Q: The target is the acetyltransferase YpeA: MMDIREFEIRDQPAVIELWNECQLVVPWNDPAKDIERKIKVDPDLFLVGELSGLIVATVMGGYEGHRGWINYLAVSPAHQRTGLGRAIMEQVEQRIRARGCPKINLQVRETNQAVIAFYESLGYNIDPVVGLGKRLESDL

The starting minibinder is: DEELEEMFREDAEEAREEARENGLSEEEFEKAKRIAFGWYKKYGNPDQMPAWLIYAMRRVKTSR

Computed backbone of the complex, before any changes:
């Protein structure tokens, strides 16, 4: 069984490698800087999953006082379709809910039907809104 | 940086006997050292080097 625990700084290289394996790292974002920022804000919502002492899953949860958020959900390709994504999402959802948060938001590329279907299986719905973003600082 | 590389060599040598006791070949241990030192060069944080080496040895052993 996967052991789900809070991220620790010793995990950083393994976590970033997993994110690269899952194609979650894009050229304009620096994942090490994402981690540096996250550990300063509700680090107990940043979870990792271990099997036999190796990192096989992550989720970066957040609560900004109005909505919860999910970023960096990753499951090792070698362990996909074995229920690990559901398991770690249930843990982070419980922690976000415990903070009084009534709704969790997340973003998925509209072309990624497999990931959309995964979240729908967990009870997520597509919101009838347009997502807008503005970059305030370069990571480069 | 020379001081940090020397600290890494000292920490790695302390782990060599443990690696052998856990069934890693010399080649596998050298690979684990390269992985851990690569992480050090990329991310810094010398306090994590012993933990990174242990993790790297575990990964090399599992990937057989």
């Amino acid at each position: 069984m996967m052991d789900i625990r809070e991220f620790e700084i010793r995990d950083q290289p393994a976590v970033i490698e997993l994110w690269n394996e899952c194609q979650l790292v894009v050229p304009w974002n620096d994942p090490a800087k994402d981690i540096e920022r996250k550990i300063k804000v509700d680090p107990d919502l940043f979870l990792v999953g271990e099997l036999s002492g190796l990192i096989v899953a992550t989720v970066m949860g957040g609560y900004e006082g109005h909505r919860g958020w999910i970023n960096y959900l990753a499951v090792s390709p070698a362990h996909q379709r074995t229920g690990l994504g559901r398991a770690i999402m249930e843990q982070v959802e419980q922690r976000i809910r415990a903070r009084g948060c009534p709704k969790i938001n997340l973003q998925v590329r509209e072309t990624n039907q497999a990931v959309i279907a995964f979240y729908e299986s967990l009870g997520y719905n597509i919101d009838p809104v347009v997502g807008l973003g503005k970059r305030l600082e370069s990571d480069l | 940086d020379e001081e940090l590389e020397e600290m890494f060599r000292e920490d790695a040598e302390e782990a060599r006997e443990e690696a052998r006791e856990n069934g890693l070949s010399e080649e596998e241990f050298e690979k684990a050292k390269r992985i851990a030192f690569g992480w050090y060069k990329k991310y810094g944080n010398p306090d994590q080097m012993p933990a990174w080496l242990i993790y790297a040895m575990r990964r090399v052993k599992t990937s057989r």

A: All structures and binding outcomes here are computational predictions, and none has been measured.

Q: Are the binder mutations N45→R and R58→E harmful or helpful together?

A: Very harmful, by prediction. Binder N45, in a loop, only grazes target I9, while R58 on helix 3 lies against target G53 and L54 and hydrogen-bonds to the G53 backbone. The variant has no reliable pose. Glutamate cannot donate that bond, which may matter, but either mutation could be responsible. The start remains the working design.

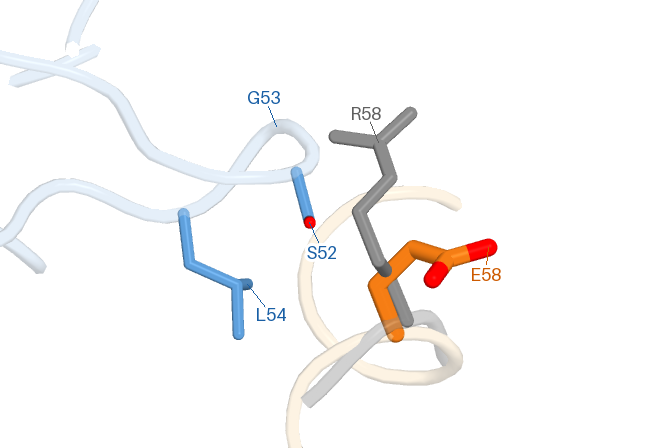
R58→E is overlaid on the earlier pose, with the old side chain gray, the new one orange, and target S52, G53 and L54 blue. These views use one predicted model apiece and draw its polar contacts as dashes; the text goes by what most predictions agree on, which may be fewer bonds.

Q: After N22→M, does the binder attach better than before?

A: Yes, it is predicted to attach better, and M22 joins the working design. Neither asparagine nor methionine at this helix 1 position keeps contact with the target, so the contacts do not explain the gain.

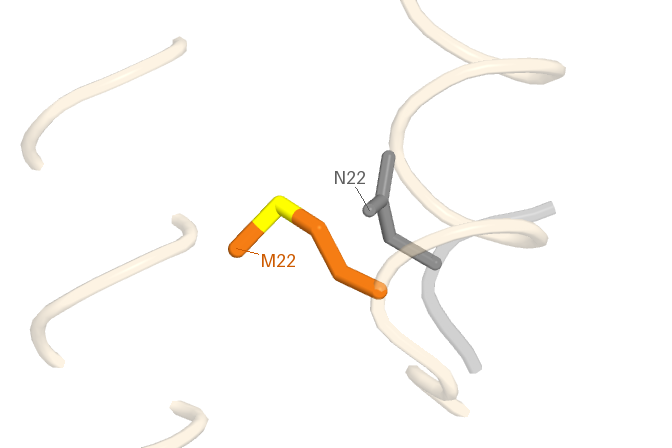
N22→M is shown with no target residue near enough to draw.

Q: Does W39→I with W52→E damage the interface?

A: Yes, predicted binding suffers badly. Both binder tryptophans rest against target P13. From helix 2, W39 also touches and hydrogen-bonds to target E17; from helix 3, W52 bonds to the backbone of target R10. The variant cannot be placed confidently, plausibly because neither replacement offers a broad ring or a side-chain hydrogen-bond donor.

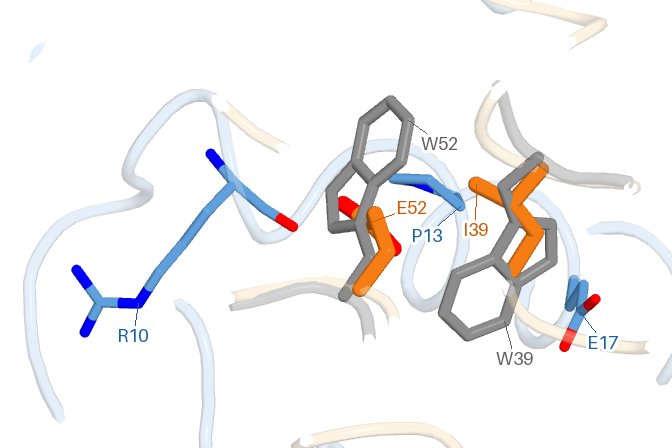
W52→E and W39→I are overlaid on the earlier pose beside target R10, P13 and E17.

Q: What's the effect of A51→T with Y55→R, in brief?

A: Strongly negative in the model. On binder helix 3, A51 sits against target R10, while Y55 contacts target A14, L54 and I55 and hydrogen-bonds to the I55 backbone. No dependable pose emerges afterward. Arginine may suit that nonpolar patch poorly, or branched threonine may crowd the space alanine fills.

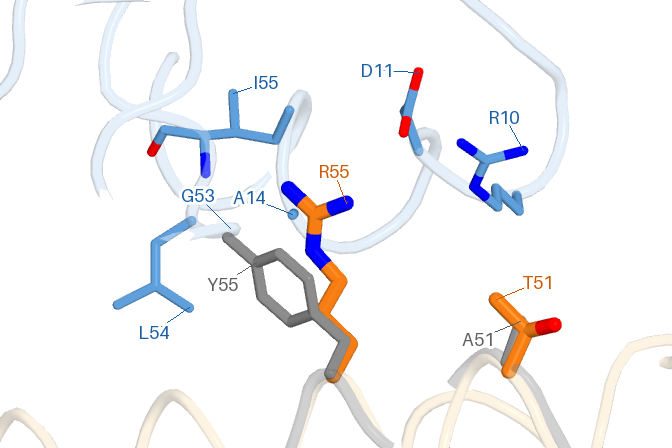
Y55→R and A51→T are overlaid on the earlier pose with target R10, D11, A14, G53, L54 and I55.

Q: Is N45→E with W52→D harmful or helpful to the complex?

A: Very harmful, the prediction says. Binder N45 has only a glancing contact with target I9 to lose, whereas W52 covers target P13 and bonds to the R10 backbone. The new contacts are uncertain, but short, charged aspartate seems ill equipped for either of tryptophan's jobs.

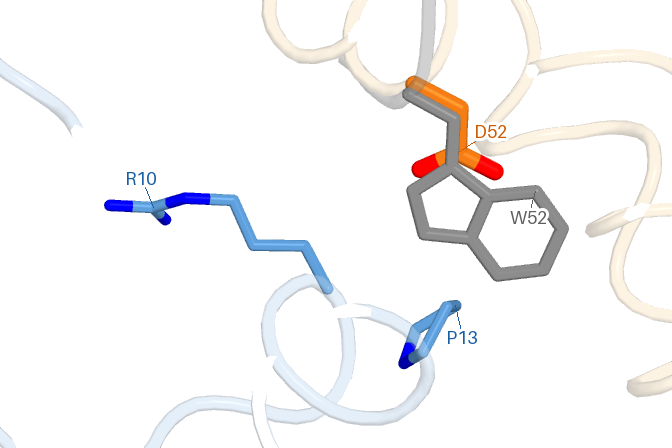
W52→D is overlaid on the earlier pose near target R10 and P13.

Q: What consequence do W52→I and R58→T have for binding?

A: Predicted binding becomes much weaker, with no trustworthy pose. Isoleucine keeps binder position 52 hydrophobic but lacks the ring that meets target P13 and the NH that bonds to target R10. Threonine may fall short of target G53 and L54, which binder R58 reaches. The round cannot separate these effects.

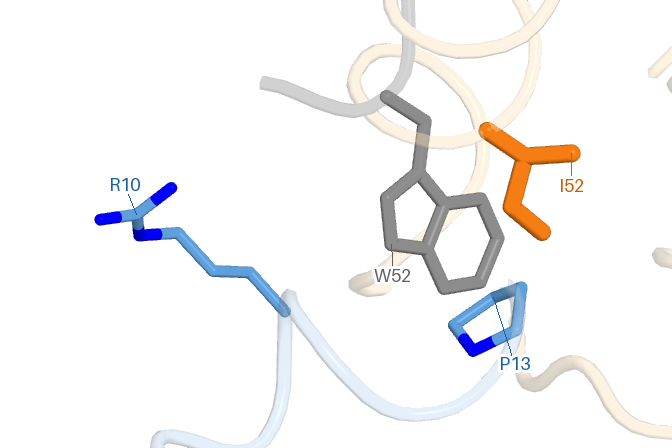
W52→I is shown beside target R10 and P13.

Q: Are Q48→D and T62→R harmful or helpful?

A: Very harmful, going by the model. These binder residues lie toward opposite ends of helix 3, Q48 against target R10 and T62 against target L54. Aspartate might seem a natural partner for R10, but no settled pose supports that pairing. The shorter side chain may lose packing, or arginine may be too bulky beside L54.

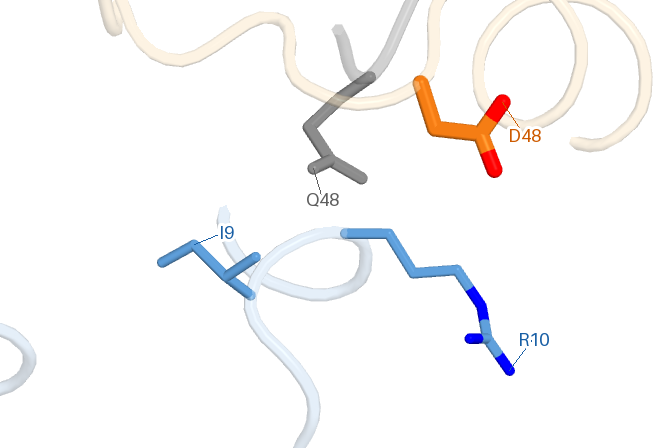
Q48→D is overlaid on the earlier pose next to target I9 and R10.

Q: With Y43→R and R59→H, does the binder attach better?

A: No, it is predicted to attach far less well. Binder Y43, on helix 2, leans on target P13 and I16, and R59, on helix 3, forms a salt bridge with target E17. The variant's placement is unresolved. Arginine would bring charge to a nonpolar surface, while histidine, shorter and mostly neutral, probably cannot maintain the bridge.

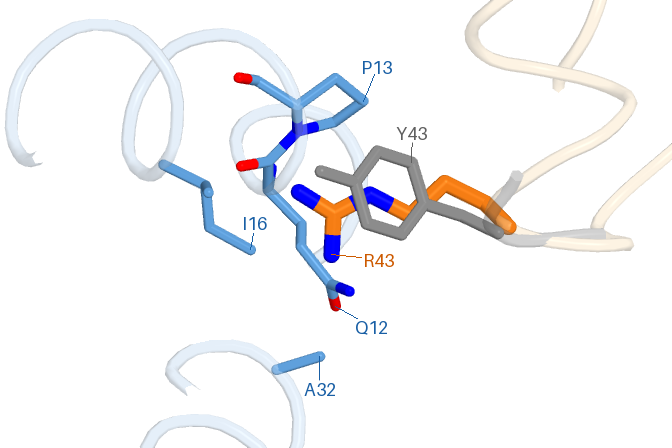
Y43→R is overlaid on the earlier pose among target Q12, P13, I16 and A32.

Q: Do W39→R and R59→N damage the interface?

A: Yes, modelled binding suffers greatly, and no convincing pose remains. Both binder partners of target E17 change at once: W39, which also covers target P13, and the salt-bridging R59. Moving the positive charge to position 39 apparently cannot replace that arrangement.

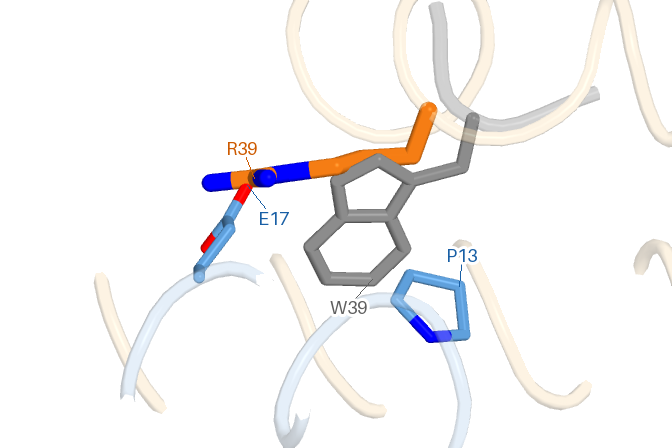
W39→R is overlaid on the earlier pose facing target P13 and E17.

Q: Briefly, what's the effect of Q48→V with R58→T?

A: Sharply negative, as computed. Binder Q48 reaches target R10, and binder R58 extends to target G53 and L54. The new contacts cannot be assigned. Both replacements are short and branch near the backbone, so they could cost both reach and helix stability.

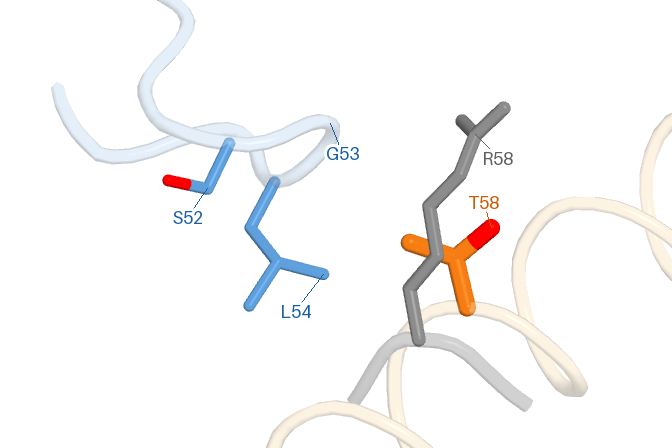
R58→T is shown with target S52, G53 and L54.

Q: Is A51→D alone harmful or helpful to the complex?

A: Harmful in the prediction, though less so than the paired mutations so far. Binder A51 sets its methyl group against target R10, and the aspartate variant has no reliable placement. Despite the opposite charge nearby, this spot seems to prefer a small, neutral side chain.

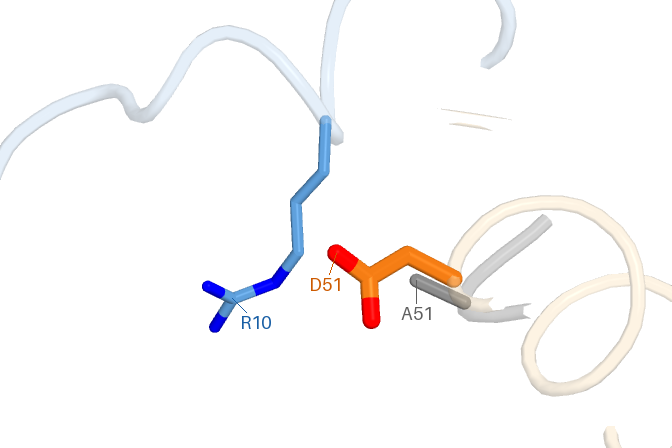
A51→D is shown next to target R10.

Q: What consequence does W52→E have by itself?

A: Binding is expected to become much weaker. This round isolates binder W52, and replacing it is enough to leave the pose undetermined. Its ring against target P13 and its bond to the R10 backbone probably anchor the interface, which also fits the aspartate and isoleucine rounds. The working design still carries only N22→M.

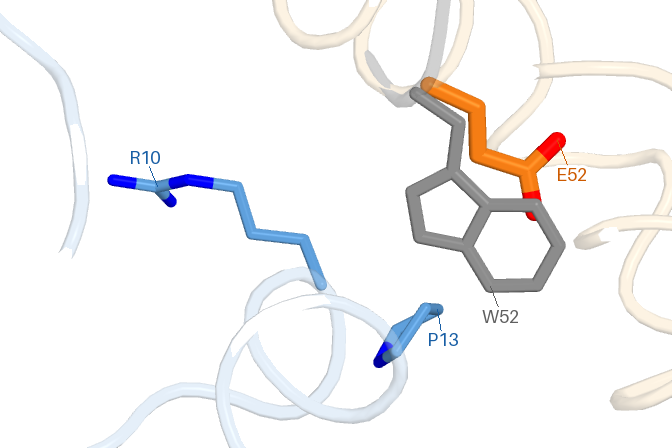
W52→E is overlaid on the earlier pose by target R10 and P13.

Q: Are N45→L and I54→R harmful or helpful?

A: Helpful, by prediction, and both enter the working design. Where binder N45 only brushes target I9, leucine packs against it, a sensible match of nonpolar side chains. Binder position 54, on helix 3, has no lasting target contact either way. Elsewhere, binder Q48 gains contact with target I9, W52 gains packing against target R10, and R58 regains its bond to the target G53 backbone. Leucine is the more visible explanation, but it is not tested alone.

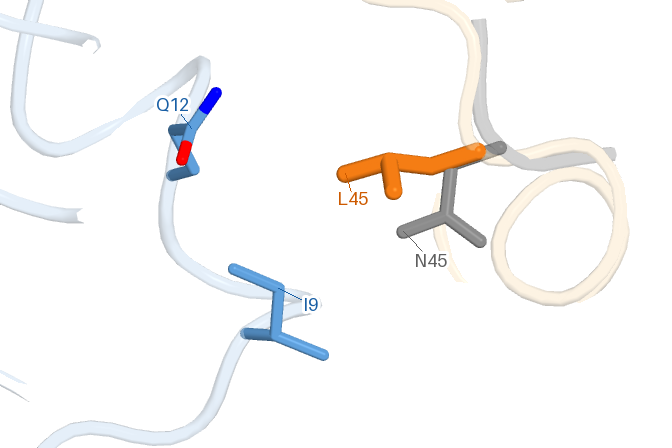
N45→L is shown with target I9 and Q12.

Q: After A12→I and K41→R, does the binder attach better?

A: Yes, it is predicted to attach far better, and both are kept. Neither binder position, 12 on helix 1 or 41 on helix 2, steadily touches the target before or after, and binder Y55 even loses its packing against target I55. The contacts leave this gain unexplained; a better-supported binder fold is one possibility.

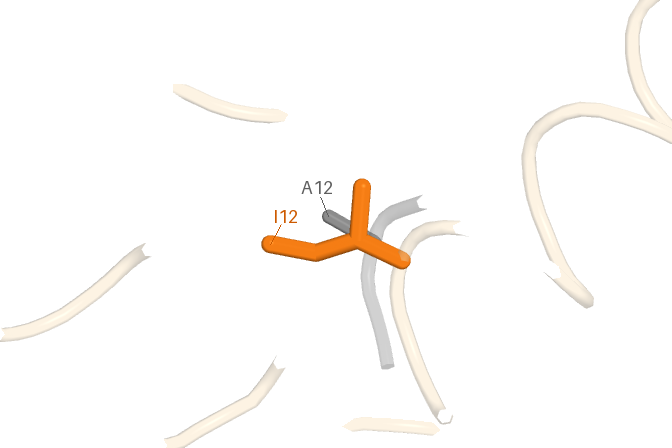
A12→I is shown with no target residue within drawing range.

Q: Do A51→V and R58→S damage the interface?

A: Yes, computed binding suffers heavily, with no clear pose. Valine adds bulk where binder A51 meets target R10. Serine is probably too short to reproduce the packing and backbone bond that binder R58 makes with target G53. Either could account for the loss.

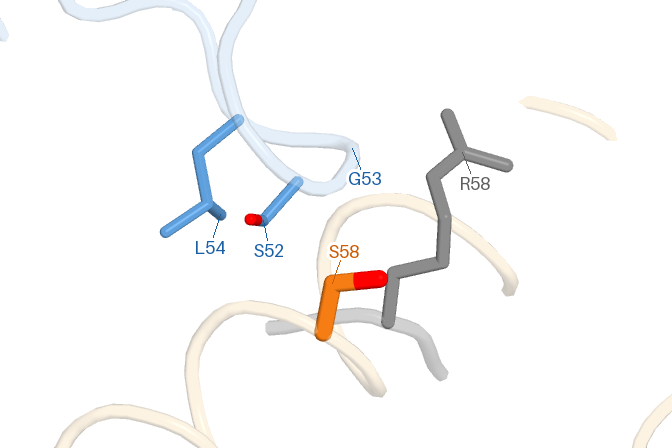
R58→S is shown near target S52, G53 and L54.

Q: What's the effect of Y55→L with R58→T, in short?

A: Strongly negative in the prediction. Binder Y55 lies against target A14 and L54 and bonds to the I55 backbone, while binder R58 bonds to the target G53 backbone. The variant cannot be positioned with confidence. Leucine stays nonpolar but has no hydroxyl, and threonine lacks arginine's length, so both bonds are plausibly lost.

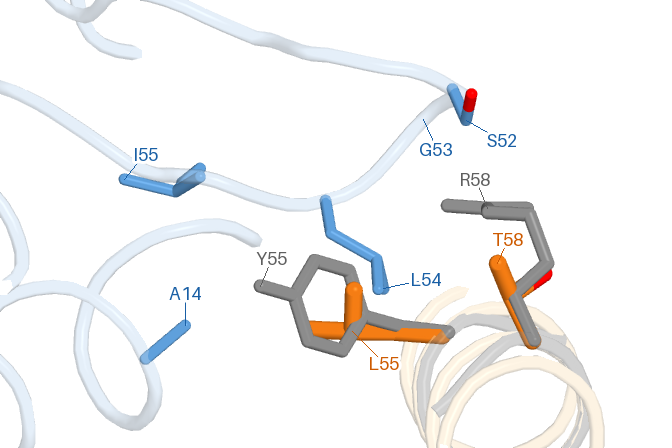
Y55→L and R58→T are overlaid on the earlier pose with target A14, S52, G53, L54 and I55.

Q: Which design ranks best overall?

A: The one carrying A12→I, N22→M, K41→R, N45→L and I54→R, which ranks far above the start and has a confidently predicted interface: DEELEEMFREDIEEAREEAREMGLSEEEFEKAKRIAFGWYRKYGLPDQMPAWLRYAMRRVKTSR

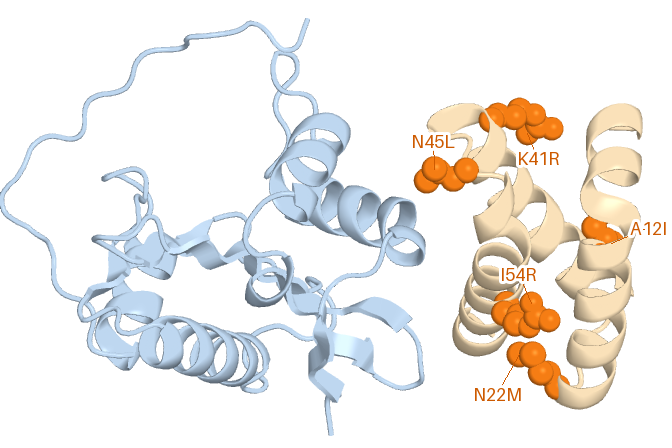
The whole final complex shows the target in pale blue and the binder in pale orange, with side chains that differ from the start as orange spheres.

Q: What does this target want from a binder?

A: The predictions favor aromatic residues at binder positions 39, 43 and 52 around target P13, with the clearest evidence for W52, which also bonds to the target R10 backbone. They favor binder Y55 and R58 as long hydrogen-bond donors for the backbone of target I55 and G53, and binder R59 as a charged partner for target E17. Nonpolar L45, long Q48 and small A51 on the binder suit target I9 and R10, while compact binder T62 meets target L54. Most of these preferences are inferred from paired mutations.

The predictions argue against shortening those donors, trading the rings for charged or aliphatic side chains, or adding acids simply because target R10 is nearby. They also favor attention to binder positions outside the interface, where mutations can improve predicted binding without touching the target.